A nanobody against a DUF4019 domain-containing protein

We start with a nanobody that lays its CDR3 loop across the strands and neighbouring helices of its target, a DUF4019 domain-containing protein from a Gammaproteobacteria bacterium. The structures and binding effects here are a prediction model's presumably sensible guesses, and none has been measured.

The target: MRQRRKLVSRRANRRAVWLVLLISSAACADDSEAVAAARDSVNAWLELIDTSQFSESLGRASPVLQNAITDKSWNQSLRRSRSPLGVVQSRKLLGAKFSEDLPGVPQGDYVIFGFASVFENQDNIIETVTAKKDADGIWRVAGYFIR

The starting nanobody: QVQLVESGGGLVQAGDSLRLSCAASGRTLSDYLMGWFRQALGKEREFVAVINWDSGSTYYTDSVKGRFTISRDNAKNTVYLQMNSLKPEDTAVYYCARGPVGNFFYFLRGEGVDYWGQGTQVTVSS

Structure prediction before any mutation:
């Protein structure tokens, strides 16, 4: 459940371990749980995108996304953005950021993921995926952006 | 190429109404979002309202809900922002924006915008 960041690489003395643990515990407690849960949802969702299951990907998205776009428009958008890229070859997580109350979007908890992705036809793709913690406590994809 | 031209800004008093227009030149707006952002002096540009051109579905930032209405006229390729019960806090440069419908979440954050207008000043006194 909680993902603890290892800031101490080795057997530091007690004082160094305490300082690292205090900082890590305060910072990691909420972020690690949120990021881990959100990452699982994002990864499962991306598998739908990677296998062209676009309607299913909308059905499993947050209401923020589902209420904003029709199934037809979502399919057309993803075919336009993903088909020219070909098959995904690798996807590397660049980072994740937990945020409350992002400007412009519905109030709530979010995790923003950045991926460096390599596709059959293009190797310099950045995929940004944002997950939102919905009212039922489940993290779901609220946004997907390729650049 | 697409050009977005805003009009309808001006100086008004608190409580007044004002209607902004944004005419889009060029091709059809099918599969696009059209929206309004604003930037007050010394502040970051912020999302105000968006309309999905095809469906007519709308979304508003909390501070304008119930006071502002976004609408479109398909025949004129124009989006409108009707601003009622204006407050001094609404003073800003208002920008029209367009973005692909698939970028909805990022559009609200000002990141999924492919064209911006030049802006029109709205000033609400007293």

Numbering runs sequentially along each chain, with no antibody scheme. At the centre, binder Phe105 and Tyr106 rest on the target's strands. Binder Val101 and Phe104 meet target Ile69 and Ala68, while binder Leu108 and Arg109 lean on the loop around target Val105. From CDR1, Asp31 forms a salt bridge with target Arg80.

The first round tries Tyr106→His. The tyrosine lies against target Thr128, Gly143, Tyr144 and Phe145, and hydrogen bonds to the Thr130 side chain and the backbone of both threonines. Predicted binding improves, making this the incumbent, the design that later swaps build on. Histidine gives up the backbone bonds but keeps the packing and the bond to Thr130. Binder Gly102 gains a backbone hydrogen bond to target Ser77, and binder Phe105 reaches target Val64, so the smaller ring may let the loop settle better.

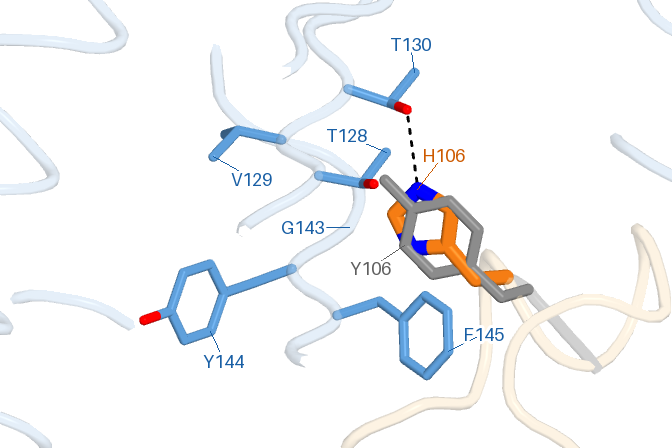
Tyr106→His beside target Thr128, Thr130 and Phe145, with the old side chain gray, the new one orange and the target's residues blue. Each close-up shows one of several predicted models, with close polar atoms joined by dashes; the discussion ignores those that don't recur across predictions.

Next comes Gly112→Glu, later in CDR3, where the glycine only grazes target Phe145. The modelled interaction gets far weaker. No reliable pose emerges, so there are no new contacts to read. Perhaps there is little room here, or the loop needs glycine's backbone freedom.

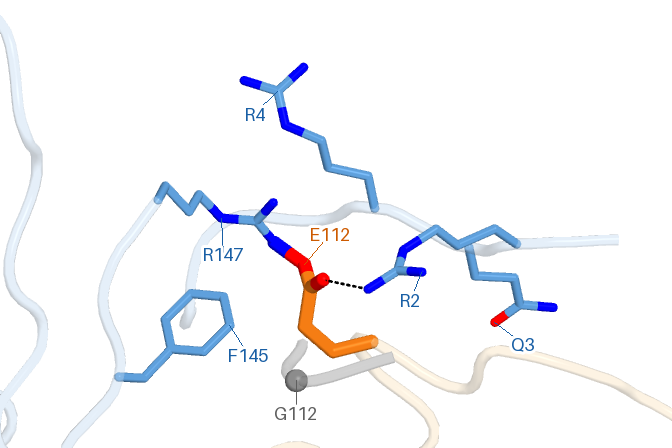
Gly112→Glu near target Phe145 and Arg147.

With Phe104→Met, we change a ring that rests on Ala68 in a target helix. Predicted binding is sharply reduced, and the nanobody cannot be placed with confidence. Methionine is also hydrophobic, but its flexible chain may be a poor substitute for a flat, rigid surface.

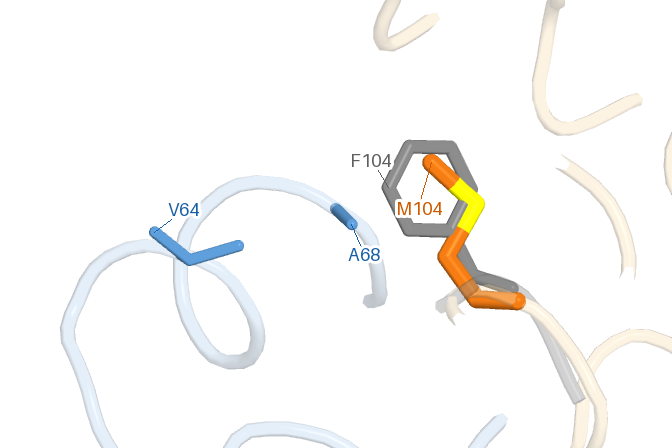
Phe104→Met near target Val64 and Ala68.

At the same position, Phe104→Tyr adds a hydroxyl to the ring on target Ala68. This design is predicted to bind more tightly and becomes the incumbent. Tyrosine keeps the contact, and binder Phe105 now also touches target Leu102. Together with the methionine result, this suggests that an aromatic ring matters here. The hydroxyl has no evident partner, so the gain may come from a small shift in packing.

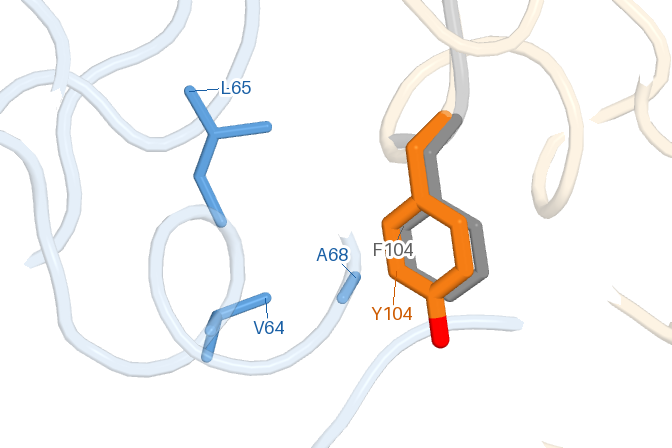
Phe104→Tyr beside target Val64, Leu65 and Ala68.

Leu108→Ile reshapes a side chain that sits against target Val105. The design is predicted to bind much more weakly, and its pose is uncertain. Isoleucine branches closer to the backbone, which may spoil a fit that depends on leucine's shape.

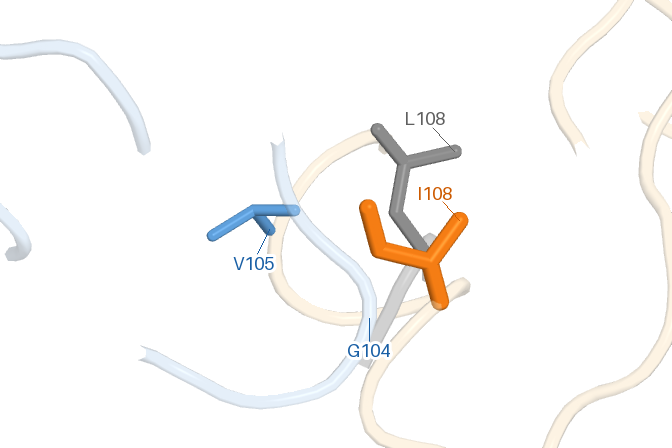
Leu108→Ile beside target Gly104 and Val105.

Gly112→Phe returns to the glycine at the edge of target Phe145. Predicted binding falls steeply, with no dependable pose. An acidic and an aromatic side chain have fared alike, pointing more to space or backbone shape than to charge.

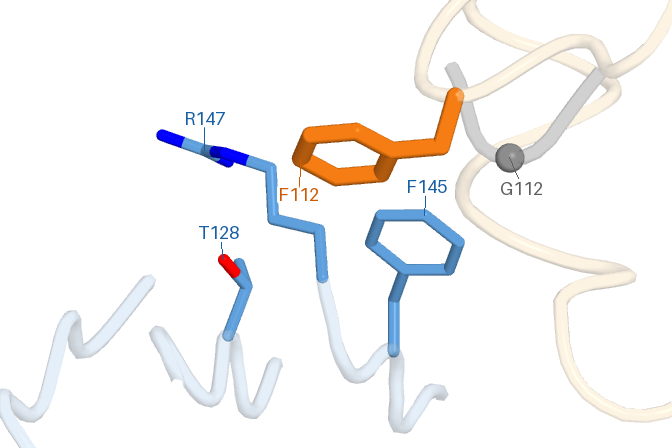
Gly112→Phe near target Thr128, Phe145 and Arg147.

Now consider Gly102→Thr, where the glycine's backbone hydrogen bonds to Ser77 in a target helix. Predicted binding is essentially unchanged, and the incumbent stays. Threonine keeps that bond, adds another to Ser77, and nestles against target Trp74, Ser77 and Leu78. Elsewhere, binder Asp31, Tyr32 and Tyr104 gain contacts too. There appears to be room for a side chain, though the contacts do not explain why nothing is gained.

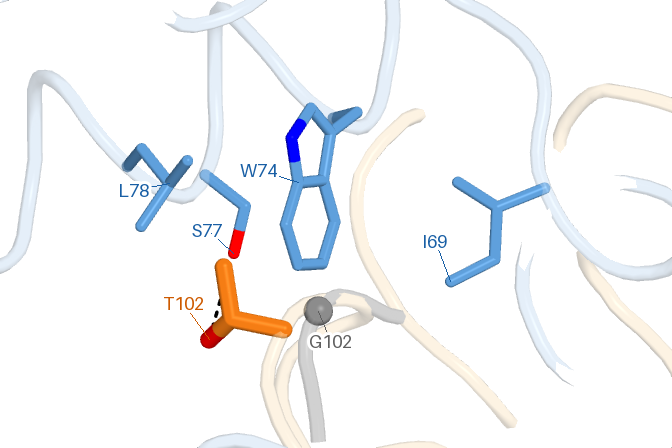
Gly102→Thr beside target Trp74, Ser77 and Leu78.

Phe105→Tyr alters a ring enclosed by target Val64, Leu102, Val105, Tyr110, Thr130, Ala142 and Gly143. The modelled interaction becomes much weaker, leaving no trustworthy pose. This largely nonpolar pocket probably lacks the space for a hydroxyl, or a well-placed partner to repay the cost of burying it.

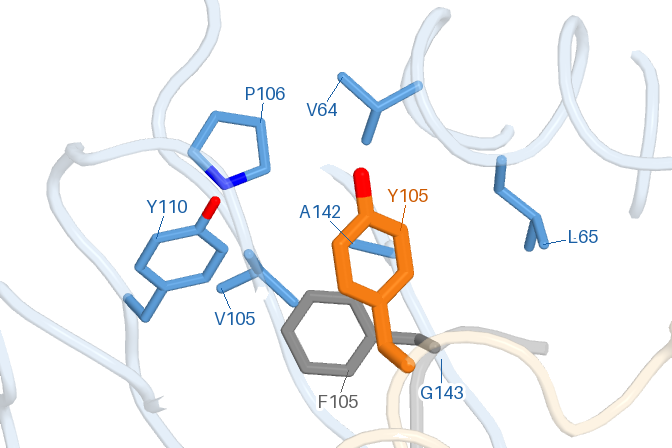
Phe105→Tyr among target Val64, Val105, Tyr110 and Ala142.

The next round tries Arg109→Tyr. In the incumbent, the arginine lies along target Leu102 and Val105 and hydrogen bonds to the backbone of Pro103. Predicted binding is greatly reduced. Tyrosine keeps Leu102 and finds a hydrogen bond to target Thr130, but loses Val105 and Pro103. A stiff ring seems less able to follow this target loop than a long, flexible chain.

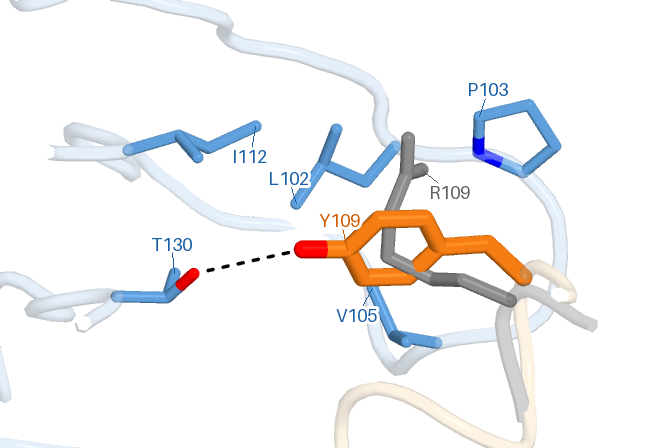
Arg109→Tyr near target Leu102, Pro103, Val105 and Thr130.

Arg109→Asp puts a short acid in place of that same arginine along the target loop. Here too the design is predicted to bind far more weakly, this time without a credible pose. Both replacements give up arginine's positive charge and flexible reach, and either loss could matter.

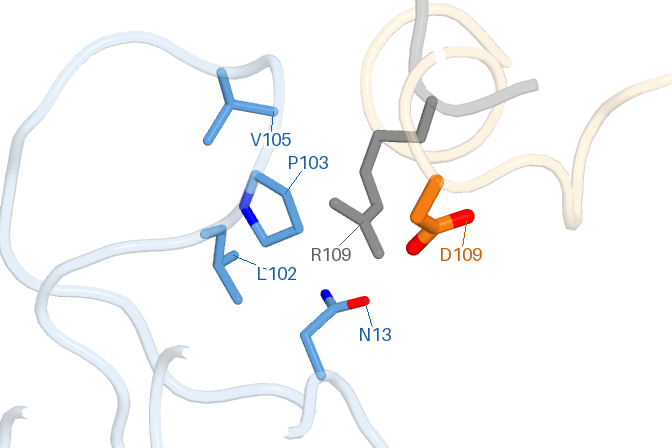
Arg109→Asp near target Leu102, Pro103 and Val105.

His106→Trp enlarges the ring that lies on the strands and hydrogen bonds to target Thr130. The modelled interaction weakens greatly. Tryptophan touches target Ile112, Thr128 and Phe145, but loses Gly143, Tyr144 and the hydrogen bond. Binder Asp54 gains a bond to target Ser73, while binder Arg109 slips off target Leu102. The bulk probably shifts the nanobody, which fits with the smallest of the three rings doing best.

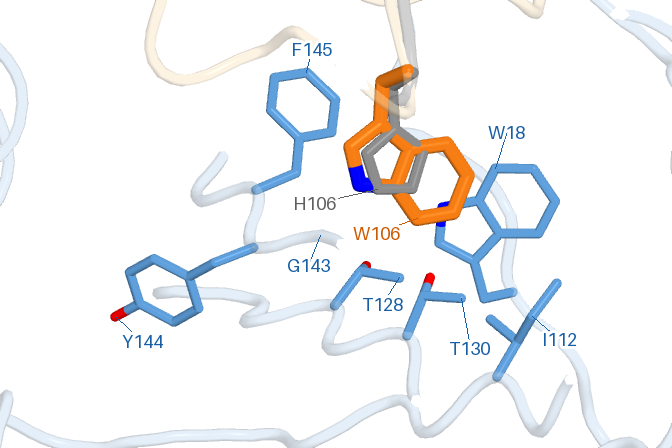
His106→Trp near target Ile112, Thr128, Thr130 and Phe145, with the old binder laid onto the new pose.

In Asn103→Leu, a polar residue resting on target Phe145 becomes a hydrophobic one of similar size. Predicted binding drops a long way, and the pose is left in doubt. The old contact does not explain this, although asparagine often helps to shape turns and may do so here.

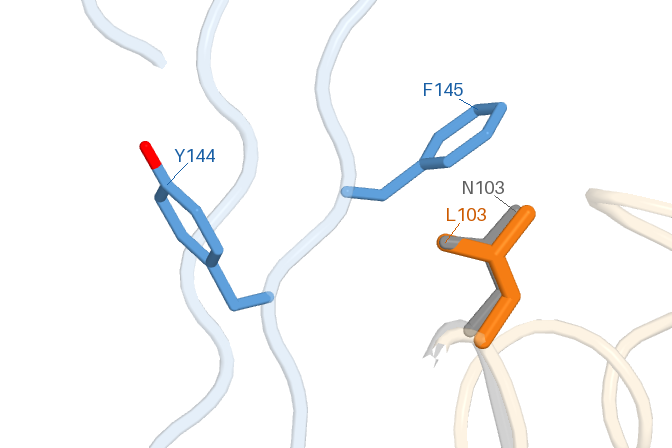
Asn103→Leu beside target Tyr144 and Phe145.

Leu108→Tyr brings a ring to the leucine's contact with target Val105. The nanobody is predicted to bind much more weakly and finds no convincing placement. With both an isomer and a larger residue faring poorly, leucine's particular shape looks important.

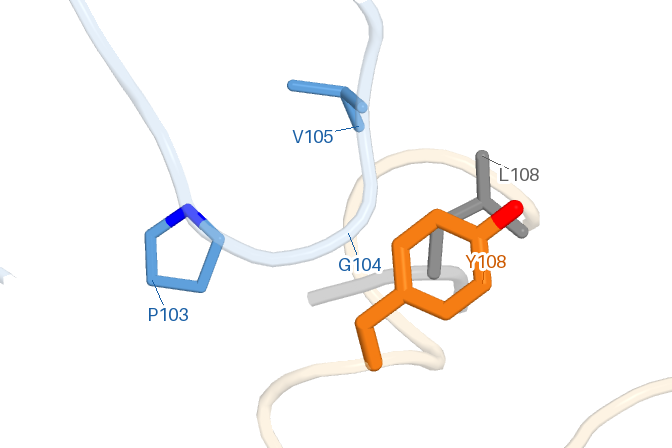
Leu108→Tyr near target Pro103, Gly104 and Val105.

Gly102→Arg puts a long, charged side chain where only the backbone bonds to target Ser77. The modelled interaction gets stronger, and this becomes the incumbent. Arginine keeps that bond, lies along target Ser77, Leu78 and Ser81, and hydrogen bonds to both serine side chains and the Ser77 backbone. Binder Asp54 gains a hydrogen bond to target Thr70, and binder Asp31 and Tyr104 reach target Ser73 and Leu65, respectively. Threonine also brings those last two contacts, so arginine's wider hydrogen bonding along the helix is the likelier advantage.

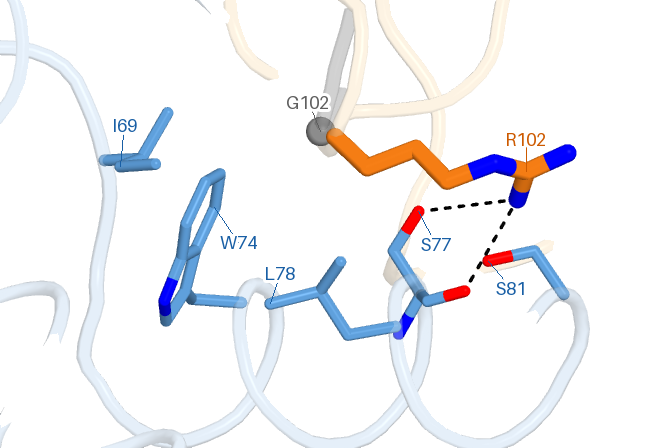
Gly102→Arg beside target Ser77, Leu78 and Ser81.

Val101→Gln changes the neighbouring residue, which now touches target Ile69 and Ser73. Predicted binding is much reduced. Glutamine touches and hydrogen bonds to Ser73 but leaves Ile69. Binder Asp54 trades its bond to target Thr70 for one to Ser73, and binder Asp31 loses its packing against target Ser73 and Gln76. The new polar contacts apparently cannot make up for a compact hydrophobic fit.

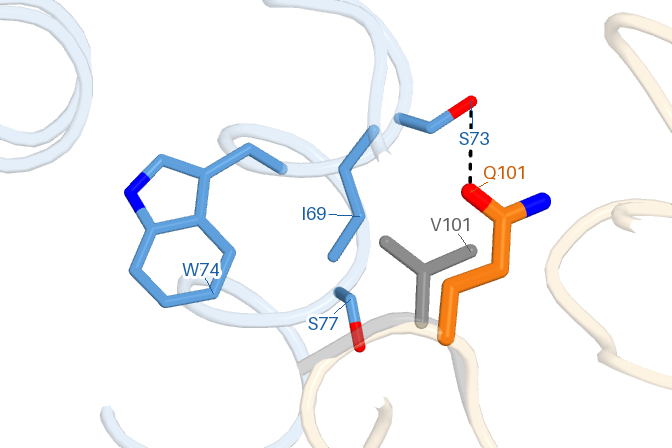
Val101→Gln near target Ile69 and Ser73.

Over in CDR2, Asn52→Gln lengthens a side chain that hydrogen bonds to the backbone of target Ala68. Predicted binding stays about level, and the swap is not kept. Glutamine holds the same bond and adds a contact with target Ile69, suggesting that either amide can do the job.

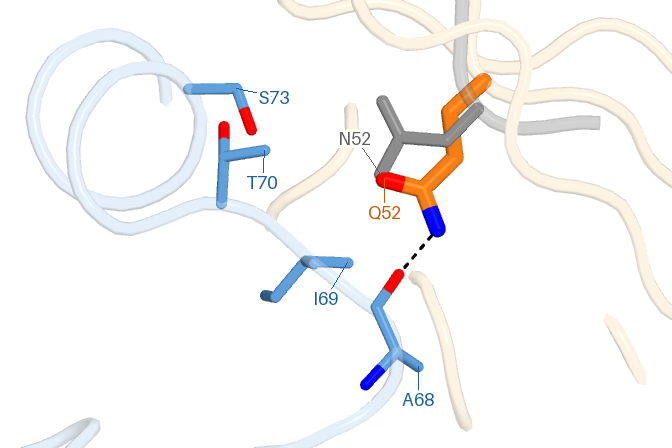
Asn52→Gln beside target Ala68 and Ile69.

The best design overall carries Tyr106→His, Phe104→Tyr and Gly102→Arg, and is predicted to bind far more tightly than the start.

Its sequence: QVQLVESGGGLVQAGDSLRLSCAASGRTLSDYLMGWFRQALGKEREFVAVINWDSGSTYYTDSVKGRFTISRDNAKNTVYLQMNSLKPEDTAVYYCARGPVRNYFHFLRGEGVDYWGQGTQVTVSS

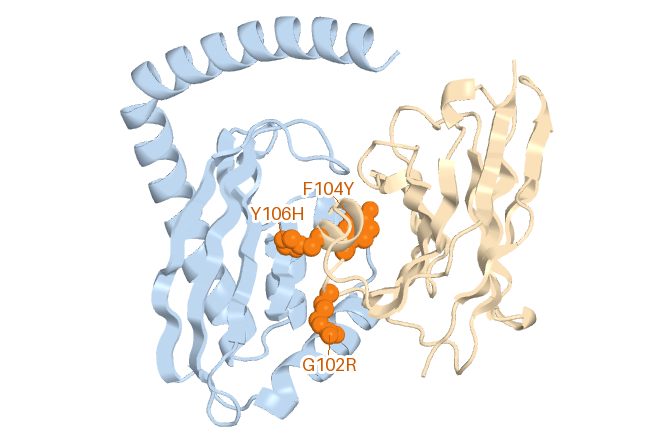
The final complex, with the target pale blue, the binder pale orange, and the changed side chains Arg102, Tyr104 and His106 as orange spheres.

So what does this target want? The predictions favor an interface carried by CDR3. On the strands, that means a plain phenylalanine at binder position 105 and a small, hydrogen-bonding histidine at 106. Toward the helices, it means a compact hydrophobic residue at 101, a long hydrogen-bond donor such as arginine at 102, and an aromatic ring, preferably tyrosine, at 104. Binder Leu108 and Arg109 cover the loop around target Val105, while CDR1 and CDR2 add polar support, including the salt bridge to target Arg80.

The predictions also favor leaving binder Asn103, Leu108, Arg109 and Gly112 alone, and avoiding glutamine at 101, methionine at 104, a hydroxyl at 105 and a bulky ring at 106. Even conservative swaps in this loop can be costly, and extra contacts alone do not ensure tighter predicted binding.